The starting design was a 121-residue nanobody aimed at bacterial ribosome-binding factor A, and it sat across a surface of strands, loops and helices, using all three CDR loops. Every structure and outcome here was computed, and none was measured in an assay.

Target sequence: MKYRKERLSNLIAEELSKLIVRELEFDGALVTITDVGISHDADFADVKFSVIPSTKAKEVSKIFDQNAGHLQRLLIRKLSMRSIPYIRFEYDPGLEKAQKVEKILLEEGVTEEPKEE

Starting nanobody: QVQLVESGGGLVQAGGSLRLSCAASGYTSNIFLAGWFRQAPGKEREGVAAMDILNGNTLYADSVKGRFTISRDKGKNTVYLQMDSLKPEDTATYYCAAIARGNSNRDFTHWGQGTQVTVSS

Residues are numbered sequentially along each chain, without an antibody numbering scheme. In CDR1, Phe32 lay against the target's Thr32 and Thr34, and Leu33 against its Leu95. CDR2 hydrogen-bonded to the target's Thr32 and Ser17 and covered a largely nonpolar patch around its Leu30. CDR3 reached the helix carrying target Leu95 and formed a salt bridge from Arg101 to target Asp92.

## Mutant 1: M51F and N57W

Both substitutions put aromatic rings into CDR2, where Met51 had grazed the target's Leu30 and Asn57 had rested on its Val21 and Leu30. Predicted affinity fell, and the starting design remained the running best. The mutant could not be placed reliably, perhaps because the rings needed more room than this patch offered.

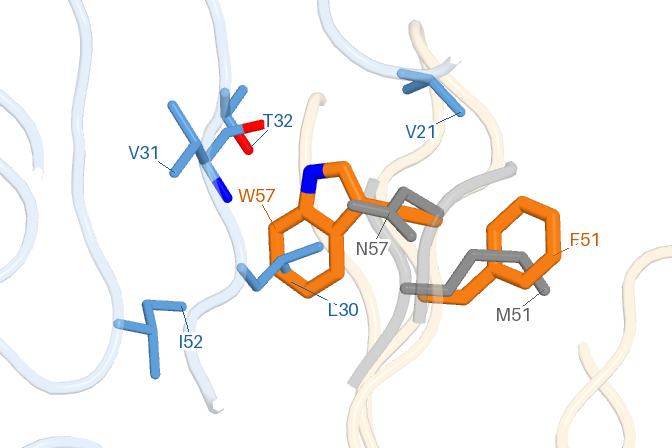
N57W and M51F are overlaid on the earlier pose near target Val21 and Leu30, with old side chains gray, new ones orange and target residues blue. Each close-up shows one of several predicted models, with close polar atoms joined by dashes; only those that persist from model to model count as bonds in the text.

## Mutant 2: T109I

Thr109, in CDR3, only brushed the target's Ala98. With isoleucine there, the mutant scored above the start and became the running best.

The pose shifted, and Ile109 settled against target Leu95, Ala98 and Gln99. The binder's Asp107 also gained side contact with Leu95, while its Leu33 drew away. Trading a hydroxyl for more hydrocarbon probably suited this greasy helix face.

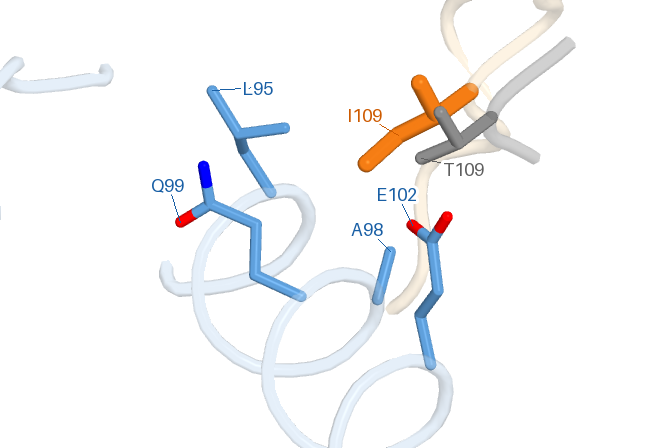
T109I is shown beside target Leu95, Ala98, Gln99 and Glu102.

## Mutant 3: L33I and L54I

The binder's Leu33 now leaned on target Leu30, and its Leu54 on target Ser17. Changing both to isoleucine had a strongly negative predicted effect, and no dependable pose emerged. Isoleucine branches closer to the backbone, which one of the sites may not have accommodated.

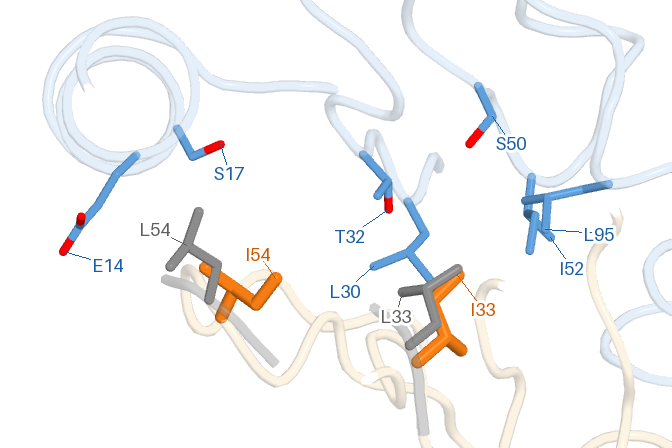
L33I and L54I appear with target Ser17, Leu30, Thr32 and Ile52.

## Mutant 4: L33K and N57I

This pair replaced the binder's Leu33, which touched target Leu30, and Asn57, which touched target Val21 and Leu30. The mutant was a far poorer predicted binder, with an uncertain placement. A lysine charge among nonpolar residues could have been costly, though the branched side chain at 57 may have contributed.

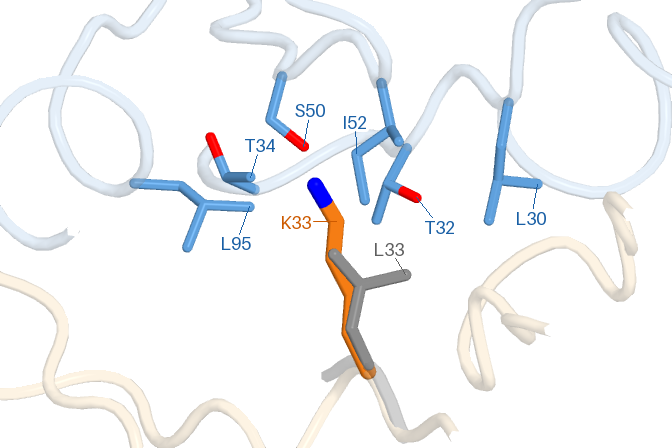
L33K is overlaid on the earlier pose near target Leu30, Thr32 and Ile52.

## Mutant 5: R101P and S104L

In CDR3, Arg101 lay against the target's Thr34 and hydrogen-bonded to its backbone, while Ser104 had no lasting contact. Predicted affinity fell sharply, leaving no trustworthy pose. Proline cannot donate a hydrogen bond and constrains a loop, making it the likelier cause, but it was not tried alone.

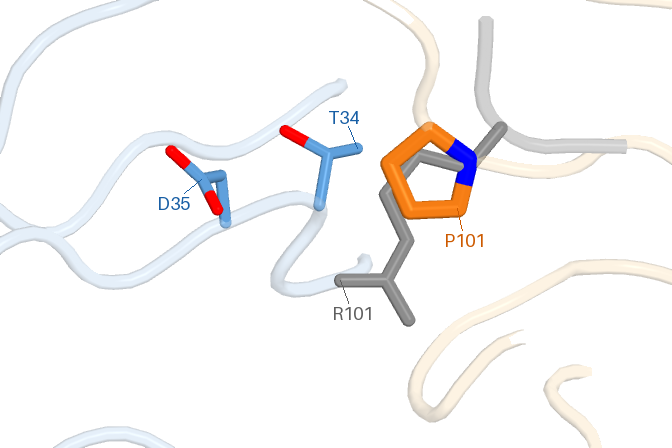
R101P is shown next to target Thr34 and Asp35.

## Mutant 6: N55E

The binder's Asn55 hydrogen-bonded to the backbone of target Ser17 and rested against target Val21. This single substitution scored far below the running best, and the complex could not be modelled with confidence. Glutamate is longer and charged, and its side chain lacks a hydrogen-bond donor, so it probably could not keep the link to the helix.

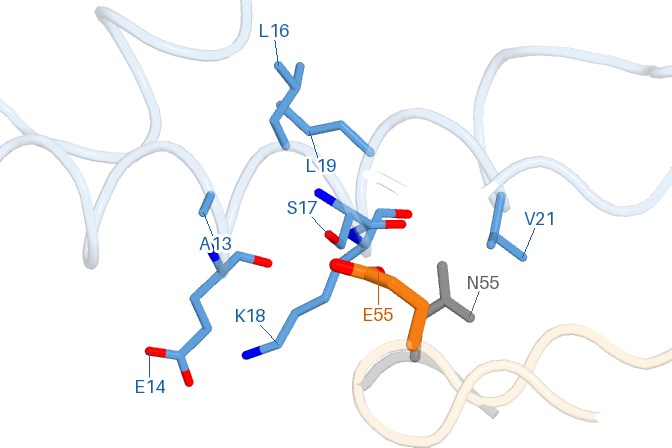
N55E is overlaid on the earlier pose beside target Ser17, Lys18 and Val21.

## Mutant 7: N57S and L59A

Two CDR2 side chains shrank: Asn57, next to target Val21 and Leu30, and Leu59, which spanned target Gly28, Ala29, Leu30 and Ile52. The predicted effect was heavily negative, with no reliable pose. Alanine would leave much of that nonpolar patch uncovered, a plausible cause that cannot be separated from the serine.

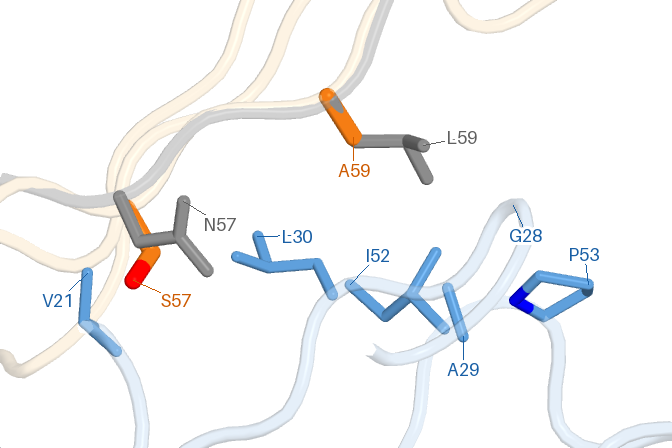
L59A and N57S are overlaid on the earlier pose near target Val21, Ala29, Leu30 and Ile52.

## Mutant 8: D52W

The binder's Asp52 sat against target Thr32 and hydrogen-bonded to it. With tryptophan in its place, predicted affinity dropped steeply and the placement became unclear. The site probably needed a small polar group able to accept that bond.

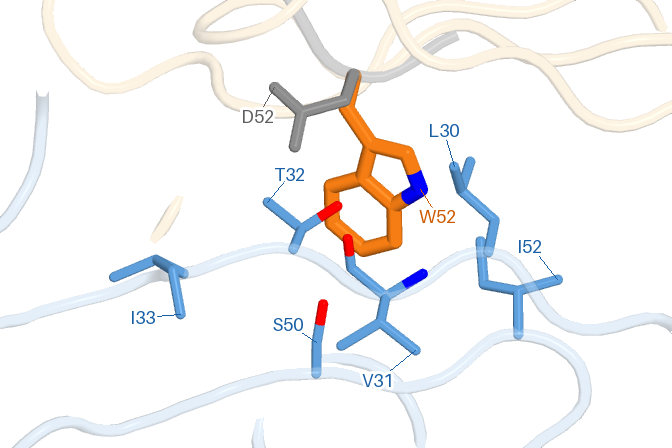
D52W is overlaid on the earlier pose near target Leu30, Val31 and Thr32.

## Mutant 9: M51F and N55S

Phenylalanine again replaced Met51, at the fringe of target Leu30, while serine replaced Asn55, the partner of target Ser17 and Val21. The result was a much poorer predicted binder without a convincing pose. Serine may have been too short to reach the Ser17 backbone, although M51F had now featured in two losses.

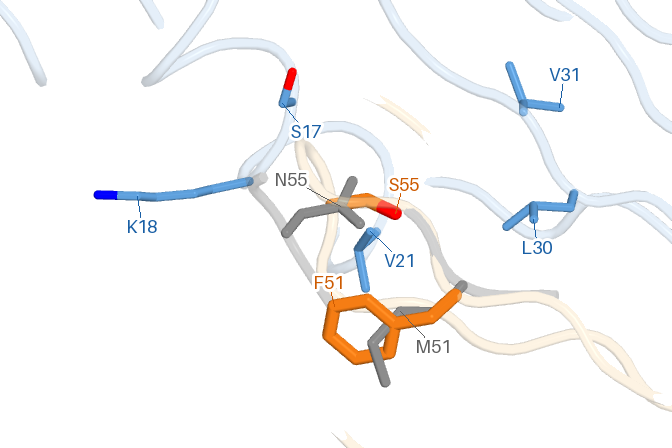
N55S and M51F are overlaid on the earlier pose near target Ser17, Val21 and Leu30.

## Mutant 10: L59I

The binder's Leu59, lying over target Gly28, Ala29, Leu30 and Ile52, became its isomer. The mutant scored below the running best, which still carried only T109I. In a shifted pose, Ile59 kept the other contacts but lost Gly28. Shape seemed to matter here as well as hydrophobicity.

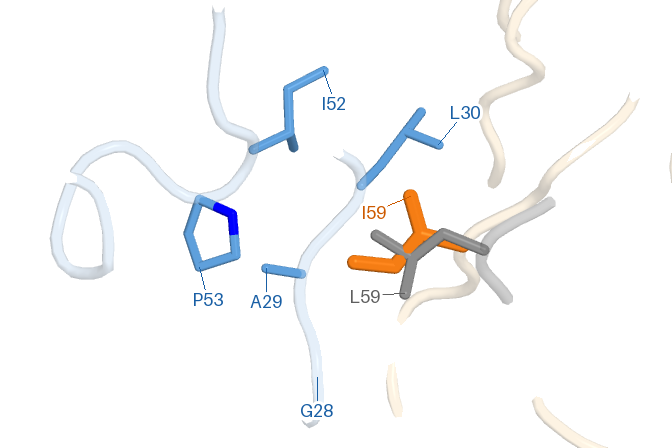
L59I is shown against target Gly28, Ala29, Leu30 and Ile52.

## Mutant 11: I99V and D107Y

In CDR3, Ile99 touched target Leu95. Asp107 lay against target Gly94 and Leu95 and hydrogen-bonded to the Leu95 backbone, but it also sat near the like charge of target Asp92. Predicted affinity rose, and both substitutions joined the running best.

Val99 still touched Leu95. Tyr107 lost the backbone bond but hydrogen-bonded to Asp92 and lay across Asp92, Gly94 and Leu95, while the binder's Arg101 gained contact with target Asp35. Replacing charge repulsion with a hydrogen bond is a plausible explanation, though neither substitution was isolated.

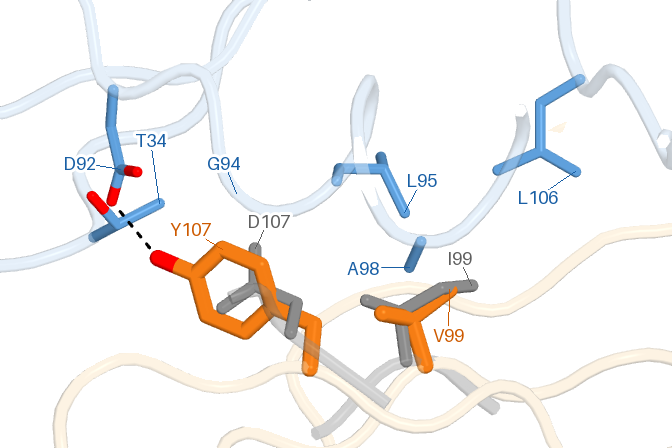
D107Y and I99V appear with target Thr34, Asp92, Gly94 and Leu95.

## Mutant 12: L33I and N57G

By this stage the binder's Leu33 only skimmed target Leu30, Thr32, Ser50, Ile52 and Leu95, while Asn57 still rested on target Val21 and Leu30. The predicted effect was positive, and both substitutions were carried forward.

The pose moved, with Ile33 seated against target Ile52 and Gly57 only grazing Val21 and Leu30. Glycine may have given CDR2 room to settle, but the credit cannot be divided. The result also cast suspicion on L54I in mutant 3, although that mutant had a different background.

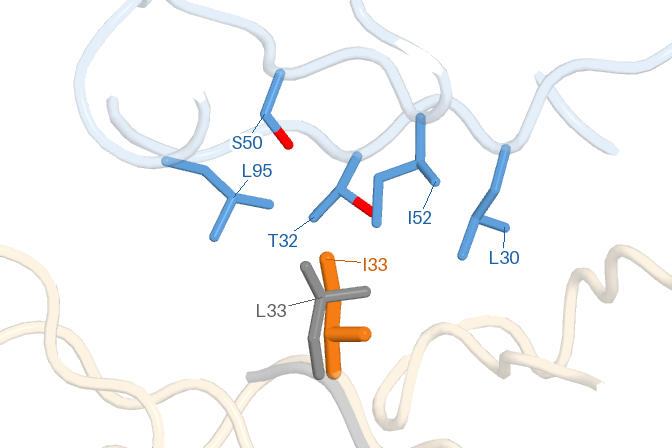
L33I is shown among target Leu30, Thr32, Ser50 and Ile52.

## Mutant 13: F32Y and L59D

The binder's Phe32 contacted target Thr32 and Thr34, and its Leu59 still covered the patch around target Leu30 and Ile52. This more polar pair scored far below the running best and gave no credible pose. Burying aspartate against nonpolar residues was probably costly, and the tyrosine's share is unknown.

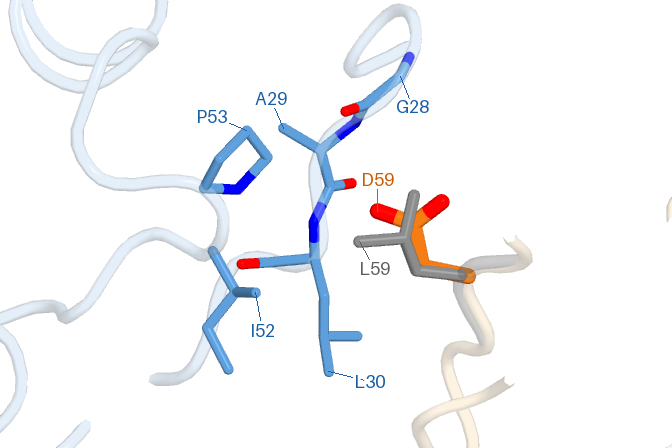
L59D is overlaid on the earlier pose near target Gly28, Ala29, Leu30 and Ile52.

## Mutant 14: D52L and I109L

Leucine replaced both Asp52, the hydrogen-bond partner of target Thr32, and Ile109, which lay on target Leu95 and Gln99. Predicted affinity fell a long way, and the pose was unresolved. Like tryptophan, leucine at 52 could not accept the hydrogen bond, which may explain both losses, though I109L could have added to this one.

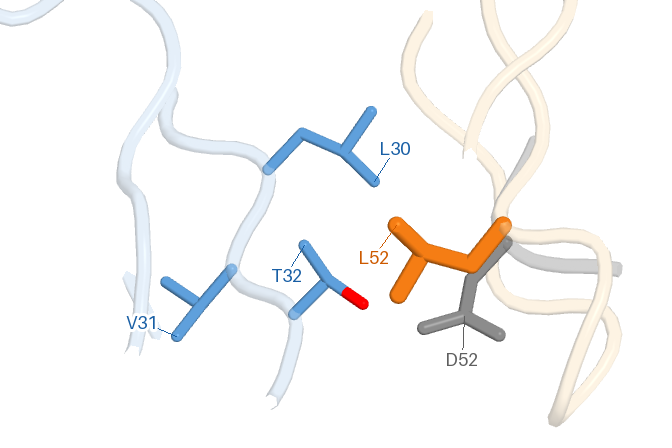
D52L is shown near target Leu30, Val31 and Thr32.

## Mutant 15: G57V and R101E

The binder's Gly57 had only faint contact with target Val21 and Leu30. Its Arg101 hydrogen-bonded to the backbone of target Thr34 and now formed a salt bridge with target Asp35. The mutant was a far poorer predicted binder and could not be positioned with confidence. Glutamate would turn that attraction into repulsion, and valine may have crowded CDR2.

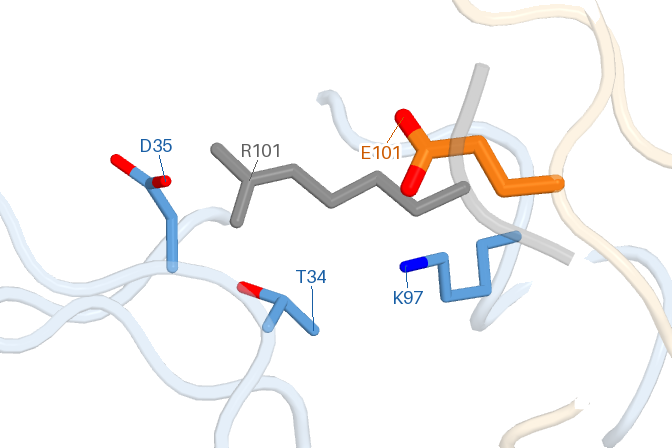
R101E appears with target Thr34, Asp35 and Lys97.

## Mutant 16: N105G

Asn105, in CDR3, made glancing contact with the target's Lys48. Predicted affinity was about unchanged with glycine, and the running best stayed as it was. Gly105 had no persistent contact, and the binder's Arg101 lost its bond to the target Thr34 backbone. Neither interaction appeared essential.

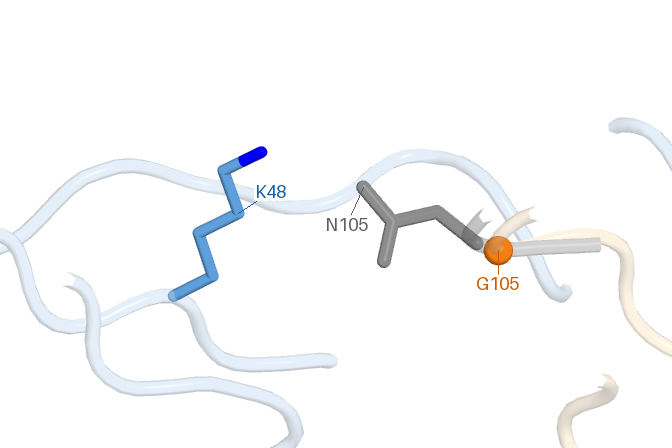
N105G is shown beside target Lys48.

## Mutant 17: F32L

The binder's Phe32, resting on target Thr32 and Thr34, became leucine. The mutant scored above the running best and replaced it.

Leu32 touched those threonines only lightly, but new hydrogen bonds appeared from the binder's Asn55 to target Ser17 and from its Tyr107 to target Thr34. Removing the ring may have let the other loops seat better.

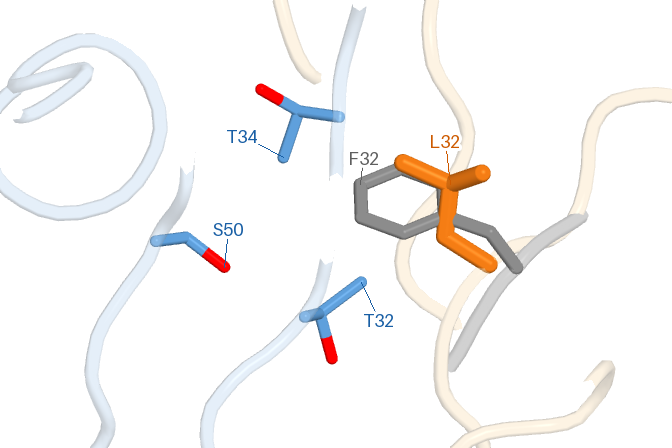
F32L is shown with target Thr32, Thr34 and Ser50.

## The final design and what the target wants

Mutant 17 was the overall best, carrying F32L, L33I, N57G, I99V, D107Y and T109I. It was a far better predicted binder than the start, with a confidently modelled interface in which the framework's Trp111 also hydrogen-bonded to target Glu102.

Final nanobody: QVQLVESGGGLVQAGGSLRLSCAASGYTSNILIAGWFRQAPGKEREGVAAMDILNGGTLYADSVKGRFTISRDKGKNTVYLQMDSLKPEDTATYYCAAVARGNSNRYFIHWGQGTQVTVSS

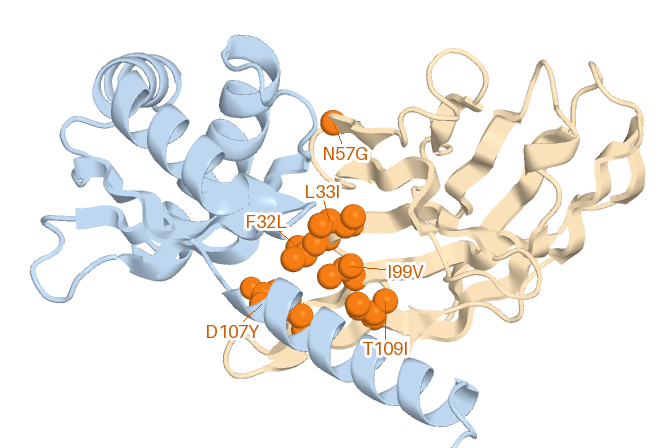
The whole final complex is shown with the target pale blue, the binder pale orange and side chains that differ from the start as orange spheres.

The predictions favored aliphatic side chains over the target's nonpolar patches: the binder's Leu59 on target Gly28, Ala29, Leu30 and Ile52, its Ile33 on target Thr32 and Ile52, and its Val99 and Ile109 on target Leu95. They also favored well-matched polar partners, with Asp52 for target Thr32, Asn55 for target Ser17, Arg101 for target Asp35, and Tyr107 for target Asp92 and Thr34. Leucine was preferred to phenylalanine at binder position 32, and the best design kept Leu54 against target Ser17 and had glycine at 57.

The predictions argued against extra bulk at binder positions 51, 52 and 57, charges at 33 and 59, and acidic residues at 55, 101 and 107. Many of those warnings came from paired substitutions and remain tentative. The firmest, from single substitutions, were to keep Asp52, Asn55 and Leu59, where even an isomer of leucine lowered predicted affinity.